The target is a DUF4248 domain-containing protein from Bacteroidaceae.

Target sequence: MFDGLPEKGYICIKTKRTYMENFQIRSYGKSELALCYSPDITESAARRKLMRWIDRKPGLMGAMRAAGYNELSHTFLPLEVKLIVEALGEP

Starting antibody Fv: VH: QVQLVQSGAEVKKPGSSVKVSCKASGYTFSKSNIHWVRQAPGQGLEWMGIIQPLVDRPYYNQRFKGRVTITADESTSTAYMELSSLRSEDTAVYYCARSNLLDLYIDYWGQGTLVTVSS VL: DIVMTQTPLSLSVTPGQPASISCRSSQSLLHNNGFNYGHWYLQKPGQSPQLLIYKASDRFSGVPDRFSGSGSGTDFTLKISRVEAEDVGVYYCMQLIQYPATFGQGTKLEIK

Predicted structure:
């Protein structure tokens, strides 16, 4: 039975059931985290937008690389997410 | 109000190690990074490395070839620099210094710690 | 490593006269955000270094307005419009746009 859910990947959504907790520090797909910041555009547009914000924030890319950032990975590791959220605020 | 207070002067023998402390106050420790910079007598400034307390990750100047270890203890707002296999050329004043987490400049410095290495 | 080259390495200045110190970096200090990350520090005799100018031209809190900075890319200048006795010390340019952070050789300013 088709349930009507979109075929596309995960979308970061705040819910009323978790009033105290909206965002968690964990591994995120790069597009997954990007959609948390920009939920109303395409995955590729959101990812490019997030990467532009990271690239323009002084010191952020350097701090991520010092923490082991891999440009070729599809995911941000928890330490990288922690740095991004501290720099850009929670989505 | 930002203040970095370092441990006192030390006299060491060649081949030993030294560990210098840097206690921070007047700001949220995890929202800034701590650098270590040394200055030999009559010489310029040499950057040794940095610790990012938020993620507990150091980065080292390769000139020290694994002789330096930089750590941080968030519960005490204290950073540490340990230099091993000391030589007479390591005689210097060692500074800790702060940058805001994502700033690309140092804004505040500790008072310095003289480490003298003599045979 | 980005090499920071200061000129001159020594200055002797009559009180009330201007002073100018140049710094050249071996690579551009221009960040993708459009700002230039060349910085200036003063180390007074017997003291720790202190920040004077950051991001080429911004004065740090408490720094007198007789200090000014300018420059872009690889060329940066610190100017003191009227040198005072308290300005004696060693001036360093610095970059942290990439690791390792590096300093110029220093410019010693003396009063004659």
């Amino acid at each position: 039975m088709f349930d009507g859910l979109p075929e596309k990947g995960y979308i970061c959504i705040k819910t009323k059931r978790t009033y105290m907790e909206n965002f968690q520090i964990r591994s995120y797909g790069k597009s997954e985290l990007a959609l948390c910041y920009s939920p109303d555009i395409t995955e590729s547009a959101a990812r490019r937008k997030l990467m532009r914000w990271i690239d323009r924030k002084p010191g952020l890319m350097g701090a991520m690389r010092a923490a082991g950032y891999n440009e070729l990975s599809h995911t941000f590791l928890p330490l990288e997410v922690k740095l991004i959220v501290e720099a850009l605020g929670e989505p | 109000q930002v203040q970095l207070v370092q441990s006192g002067a030390e006299v060491k023998k060649p081949g030993s190690s030294v560990k210098v402390s840097c206690k921070a106050s007047g700001y949220t420790f995890s929202k800034s990074n701590i650098h270590w910079v040394r200055q030999a007598p009559g010489q310029g400034l040499e950057w040794m490395g940095i610790i990012q307390p938020l993620v507990d990750r150091p980065y080292y100047n390769q000139r020290f070839k694994g002789r330096v270890t930089i750590t941080a203890d968030e519960s005490t707002s204290t950073a540490y620099m340990e230099l091993s296999s000391l030589r007479s050329e390591d005689t210097a004043v060692y500074y800790c210094a702060r940058s805001n987490l994502l700033d690309l400049y140092i804004d505040y410095w500790g008072q310095g710690t003289l480490v003298t290495v003599s045979s | 490593d980005i090499v920071m080259t200061q000129t001159p390495l020594s200055l002797s200045v009559t009180p009330g006269q201007p002073a100018s110190i140049s710094c050249r970096s071996s690579q551009s200090l221009l960040h993708n955000n459009g700002f230039n990350y060349g910085h200036w520090y003063l180390q007074k005799p017997g003291q720790s270094p202190q920040l004077l100018i950051y991001k080429a031209s911004d004065r740090f809190s408490g720094v007198p307005d007789r200090f000014s900075g300018s420059g872009s890319g690889t060329d940066f200048t610190l100017k003191i419009s009227r040198v005072e006795a308290e300005d004696v010390g060693v001036y360093y340019c610095m970059q942290l746009i990439q690791y390792p952070a590096t300093f110029g050789q220093g410019t010693k300013l003396e009063i004659k």

Every structure and binding effect I describe is computed, and none has been measured.

## Variant 1: H:L104M

We begin with H:L104M, where H: and L: mark the binder's heavy and light chains, each numbered sequentially, and target residues carry no prefix. H:Leu104, in CDR-H3, rests against Pro58 and Gly59 in a target loop. Relative to the baseline, our best design so far, the edit greatly weakens the predicted association. No reliable pose emerges, so I can only infer that flexible methionine fits this loop less well.

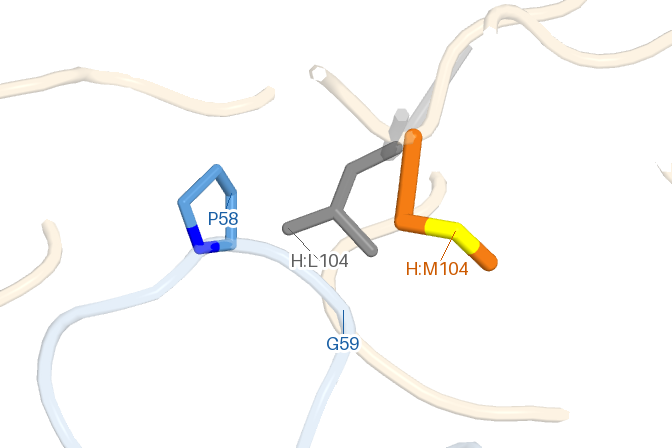
H:L104M is overlaid on the baseline pose, with the old side chain gray, the new one orange, and the target's Pro58 and Gly59 blue. In every panel, a dashed line is a polar contact in that particular model; the text counts only contacts that most of the models share.

## Variant 2: H:K31H

H:K31H replaces a CDR-H1 lysine that forms a salt bridge with Glu86. If I had to sum up the prediction in a word, it'd be worse, by a long way. The complex is too uncertain to read, but histidine, shorter and mostly uncharged, probably cannot keep that bridge.

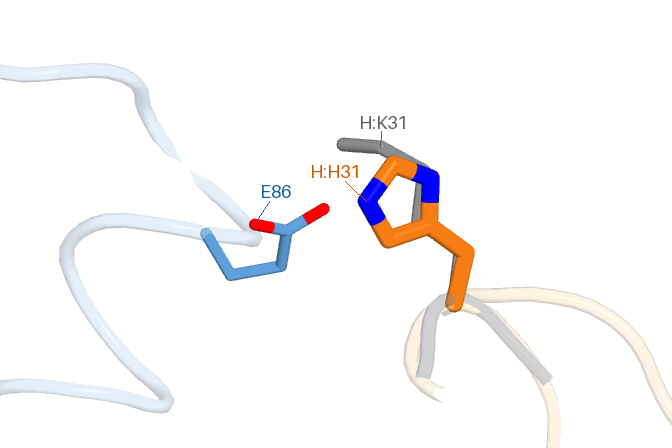
H:K31H is overlaid on the baseline pose beside Glu86.

## Variant 3: L:Y37W

In CDR-L1, L:Y37W changes a tyrosine lying against Pro58. With tryptophan in place, the binder is predicted to fall far below the baseline. There is no dependable pose; perhaps the double ring is too bulky here.

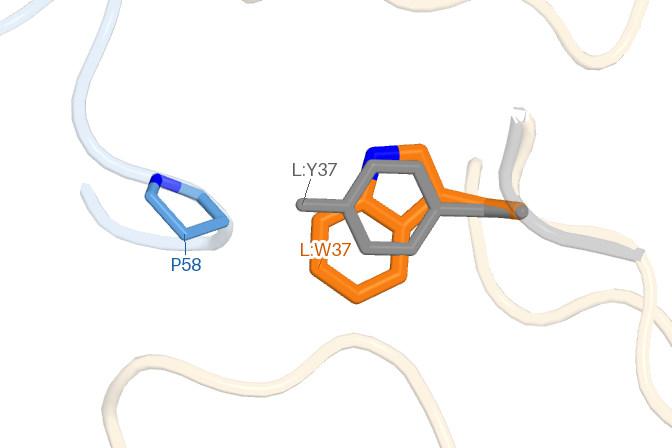
L:Y37W is superimposed on the baseline pose near Pro58.

## Variant 4: H:L102F

H:L102F changes a CDR-H3 leucine that touches Lys57, Leu60 and Ala87. Relative to the baseline, it greatly strengthens the predicted association, and we carry it forward. Phenylalanine keeps those partners and adds Glu86. Its broad ring likely fills more of the space where the target's loop meets its helices.

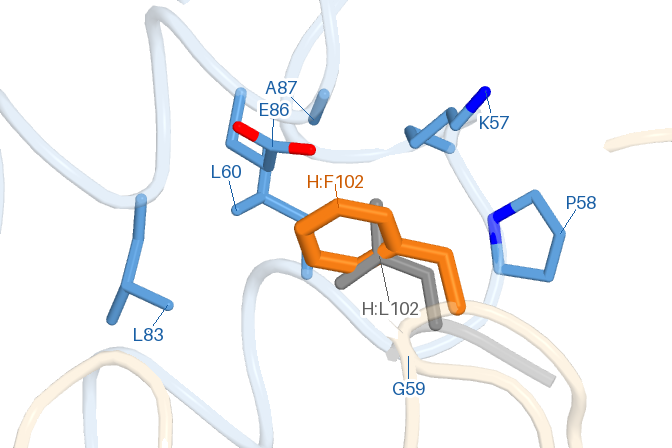
H:L102F appears with residues including Lys57, Leu60, Glu86 and Ala87.

## Variant 5: L:H31I

L:H31I replaces a CDR-L1 histidine, which in our new baseline contacts Arg56 and Pro58. My summary of this prediction is much worse. The binder cannot be placed with confidence, and I suspect a branched aliphatic group is a poor substitute for a flat, polar ring.

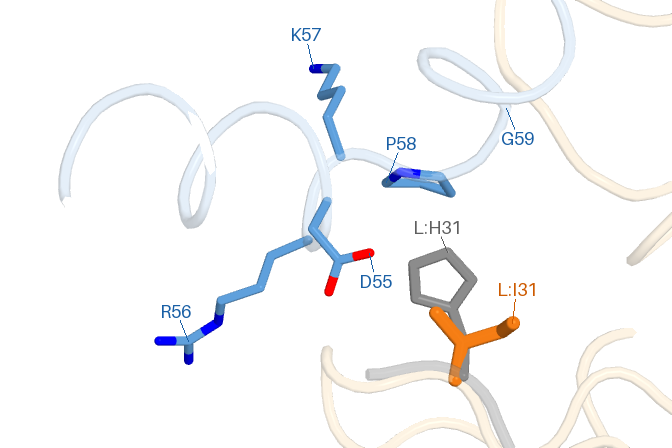
L:H31I is overlaid on the baseline pose near Arg56 and Pro58.

## Variant 6: H:L104V

H:L104V shortens the leucine on Pro58 and Gly59. With valine in place, the binder badly underperforms the baseline in the prediction. Its pose is unresolved, but valine may simply fall short of the loop. Alongside methionine, this suggests that hydrophobicity alone is not enough.

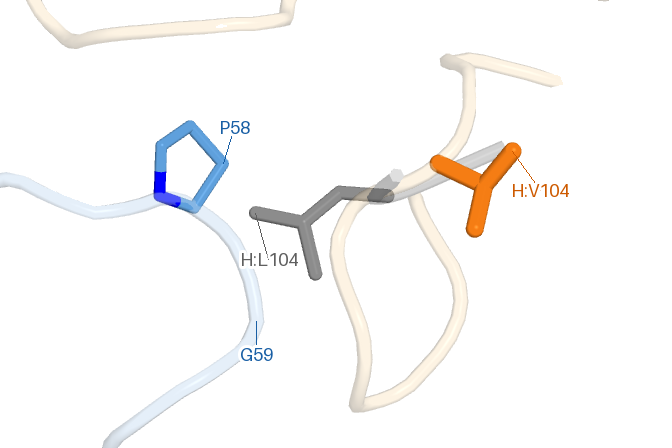
H:L104V is shown with Pro58 and Gly59.

## Variant 7: L:H31Y

L:H31Y gives us another replacement for the histidine against Arg56 and Pro58. Relative to the baseline, the computed association weakens. Tyrosine keeps Pro58 and hydrogen-bonds to the backbone of Asp55 and Lys57, while H:Phe102 picks up Leu83. But this position no longer touches Arg56, a loss that may outweigh those gains.

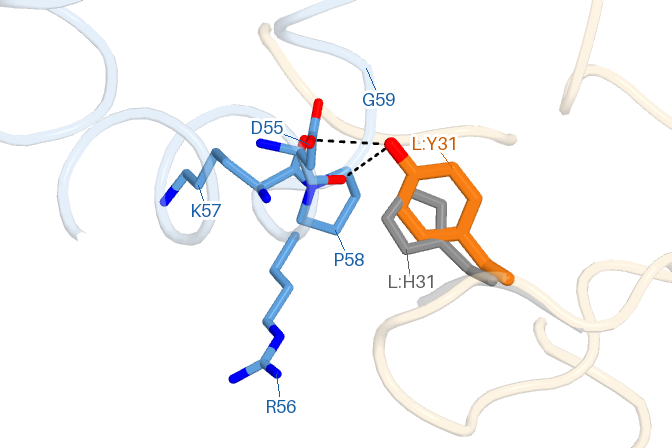
L:H31Y is shown with the target stretch from Asp55 to Gly59.

## Variant 8: H:L54E

In CDR-H2, H:L54E replaces a leucine that lies against Lys82 and Glu86 and hydrogen-bonds to Lys82 through its own backbone. In a word, the prediction is worse, and greatly so. No trustworthy pose results. A carboxylate would plausibly sacrifice nonpolar packing and repel Glu86.

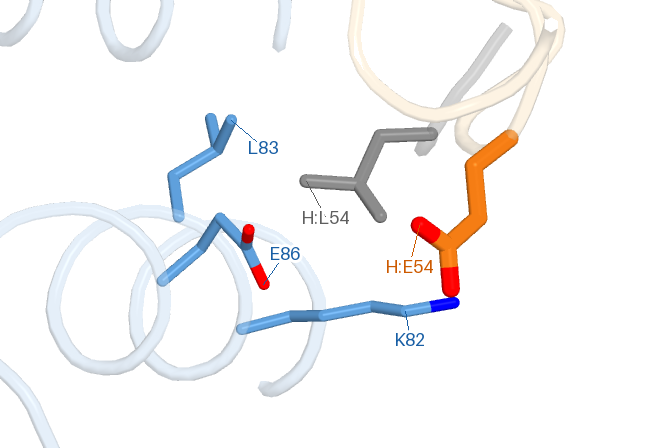
H:L54E is overlaid on the baseline pose with Lys82, Leu83 and Glu86.

## Variant 9: H:F102I

H:F102I exchanges the ring that contacts Lys57, Leu60, Glu86 and Ala87. With isoleucine there, the binder is expected to trail the baseline by a wide margin. I have no reliable contacts to report, but phenylalanine beats both leucine and isoleucine, which points to a need for a larger, flatter side chain.

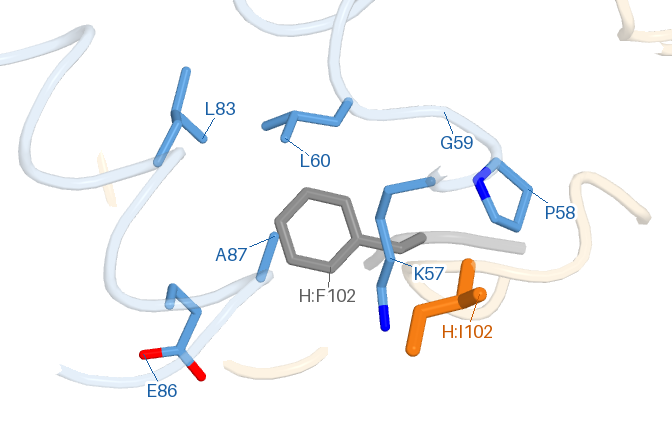
H:F102I is superimposed on the baseline pose near Lys57, Leu60, Glu86 and Ala87.

## Variant 10: L:N33Y

L:N33Y changes a CDR-L1 asparagine that leans on Arg56. Relative to the baseline, the modelled association is far weaker. The binder's placement becomes uncertain, possibly because a large, rigid ring has no room here.

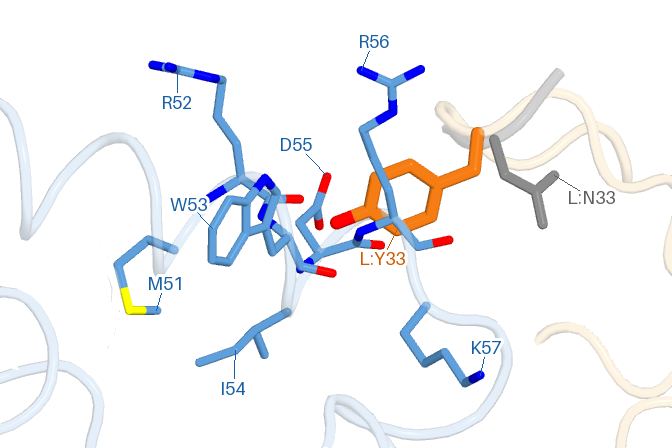
L:N33Y is overlaid on the baseline pose beside Met51 through Lys57.

## Variant 11: H:Y59V

H:Y59V replaces the CDR-H2 tyrosine touching Ala66. If I had to give this prediction one word, it'd be neutral, so the baseline stays. Valine only grazes Ala66, but H:Arg57 now reaches that alanine and may compensate.

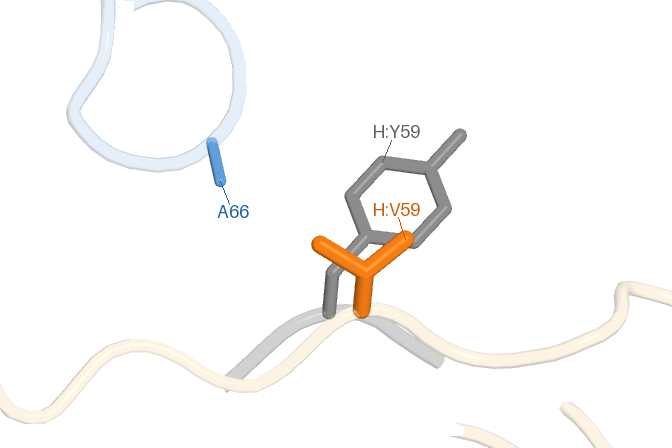
H:Y59V is shown beside Ala66.

## Variant 12: H:K31S

H:K31S returns to the lysine that lies along Glu86 and pairs with its charge. With serine in place, predicted binding drops far below the baseline. No pose is convincing. Both replacements give up lysine's reach and firm positive charge, so the salt bridge probably matters.

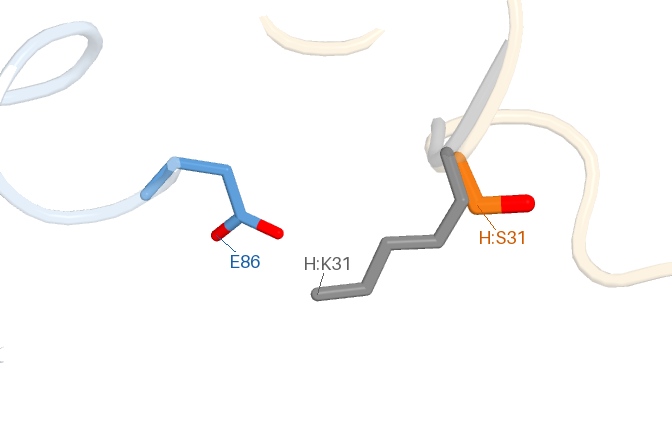
H:K31S is superimposed on the baseline pose next to Glu86.

## Variant 13: H:R57V

H:R57V changes a CDR-H2 arginine in contact with Ala67 and Leu79. Relative to the baseline, it strengthens the predicted association, and we keep it alongside H:L102F. Valine gives up Leu79 and settles against Ala66 and Ala67. These helical alanines offer no charge to pair with, so a compact nonpolar group likely suits them better.

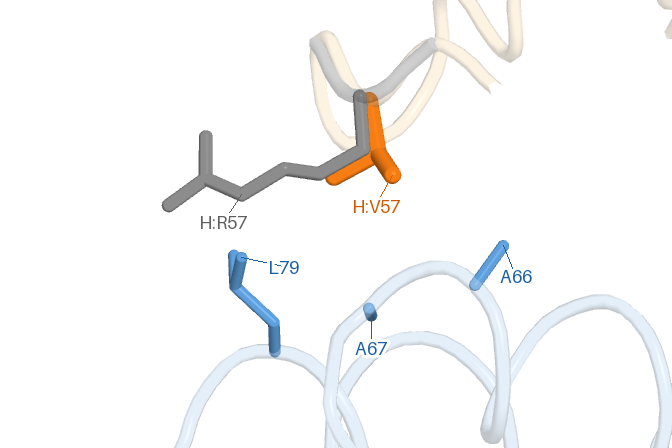
H:R57V appears with Ala66, Ala67 and Leu79.

## Variant 14: H:L54F

H:L54F enlarges the leucine on Lys82 and Glu86. My word for this prediction is neutral, and leucine stays. Phenylalanine preserves both contacts and the backbone hydrogen bond, and adds Leu83. Elsewhere, H:Leu101 loses Glu86, and L:His31 and L:Tyr37 lose Pro58, so the gain and losses may cancel.

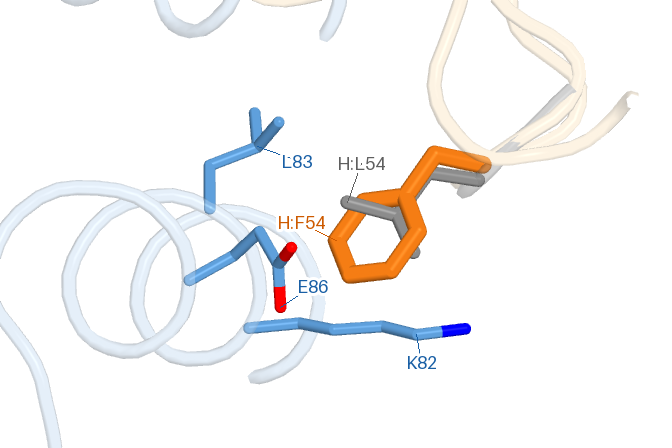
H:L54F is shown with Lys82, Leu83 and Glu86.

## Variant 15: L:H31E

L:H31E substitutes an acid for the histidine on Arg56 and Pro58. With glutamate in place, the binder is predicted to underperform the baseline severely. Despite the nearby positive charges, glutamate finds no lasting partner. H:Phe102 trades Lys57 for Gly59, H:Val57 loses Ala66, and L:Asn33 loses Arg56. Histidine's fit apparently helps seat the wider interface.

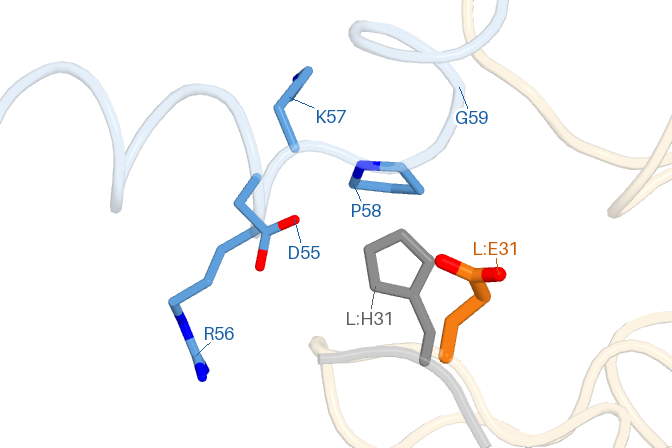
L:H31E appears beside Asp55 through Gly59.

## Variant 16: H:Q52I

H:Q52I replaces a CDR-H2 glutamine that touches Ala63 and hydrogen-bonds to its backbone. Relative to the baseline, the computed association strengthens, so this edit is carried forward too. Isoleucine retains Ala63 without the hydrogen bond, while H:Leu101 loses Glu86 and L:His31 loses Pro58. These contacts don't explain the gain, though a nonpolar group may cost less to bury.

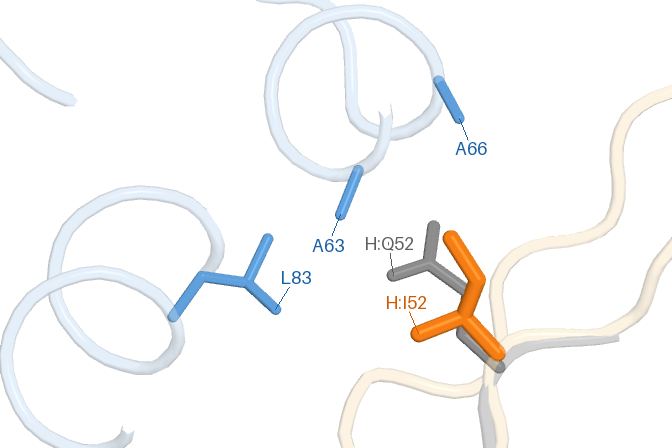
H:Q52I is shown with Ala63, Ala66 and Leu83.

## Variant 17: L:N33Q

L:N33Q lengthens the asparagine against Arg56 by one carbon. Summed up in a word, the prediction is neutral, and we keep asparagine. Glutamine touches Pro58 instead, seemingly an even trade.

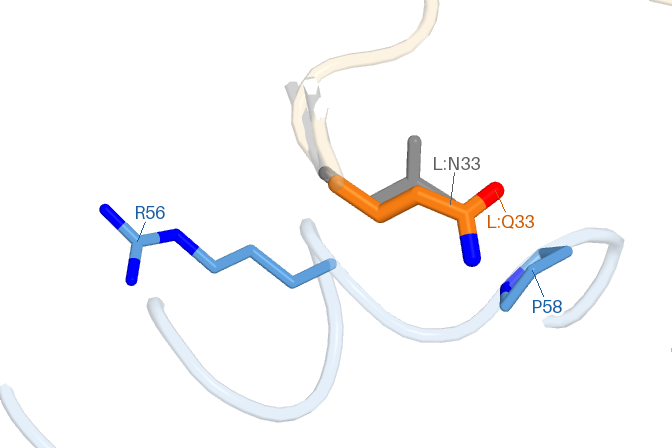
L:N33Q appears with Arg56 and Pro58.

## Variant 18: L:N33D

L:N33D turns that same amide beside Arg56 into an acid. With aspartate in place, predicted binding roughly matches the baseline, which stays unchanged. Aspartate only brushes Arg56 and Pro58, while L:His31 regains Pro58. No salt bridge appears, which may be why the charge brings no benefit.

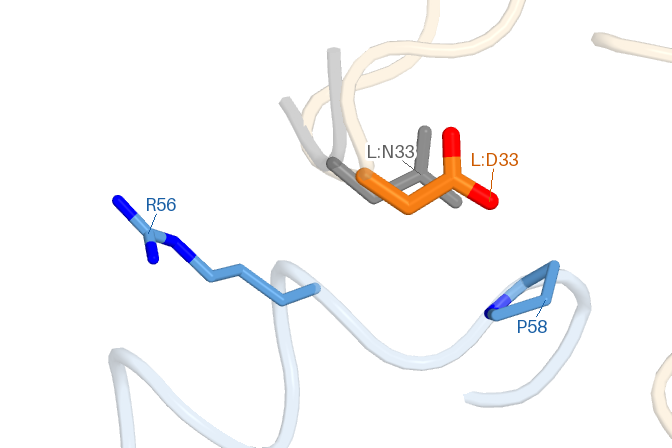
L:N33D is shown beside Arg56 and Pro58.

## What this target wants

The best design overall carries H:Q52I+H:R57V+H:L102F. It is predicted to bind far better than the start, with a confidently modelled interface.

Final sequence: VH: QVQLVQSGAEVKKPGSSVKVSCKASGYTFSKSNIHWVRQAPGQGLEWMGIIIPLVDVPYYNQRFKGRVTITADESTSTAYMELSSLRSEDTAVYYCARSNLFDLYIDYWGQGTLVTVSS VL: DIVMTQTPLSLSVTPGQPASISCRSSQSLLHNNGFNYGHWYLQKPGQSPQLLIYKASDRFSGVPDRFSGSGSGTDFTLKISRVEAEDVGVYYCMQLIQYPATFGQGTKLEIK

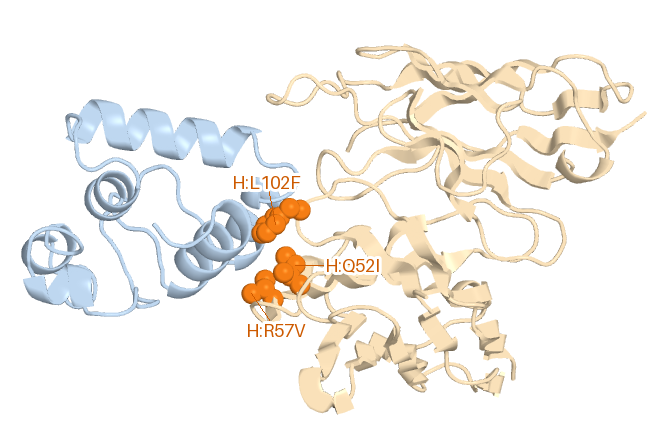
The whole final complex shows the target in pale blue, the binder in pale orange, and the side chains of H:Q52I+H:R57V+H:L102F as orange spheres.

So what do the predictions favor? In CDR-H3, they favor an aromatic ring, H:Phe102, among Lys57, Leu60, Glu86 and Ala87, and the particular shape of H:Leu104 over Pro58 and Gly59. Opposite Glu86, they favor the long, positive H:Lys31.

In CDR-H2, they prefer nonpolar side chains against the target's helices: H:Ile52 on Ala63, H:Val57 on Ala66 and Ala67, and H:Leu54, or equally phenylalanine, along Lys82 and Glu86. H:Val55 also contacts Leu79, Lys82 and Leu83, though no variant tests it, and H:Tyr59 tolerates valine.

In the light chain, they favor L:His31 against Arg56 over every alternative tried, while L:Asn33 accepts other modest polar side chains.

They argue against acids replacing H:Leu54 or L:His31, bulky rings replacing L:Asn33 or L:Tyr37, and giving up the Glu86 salt bridge. On this surface, the predictions seem to reward a well-fitting side chain more than an extra hydrogen bond.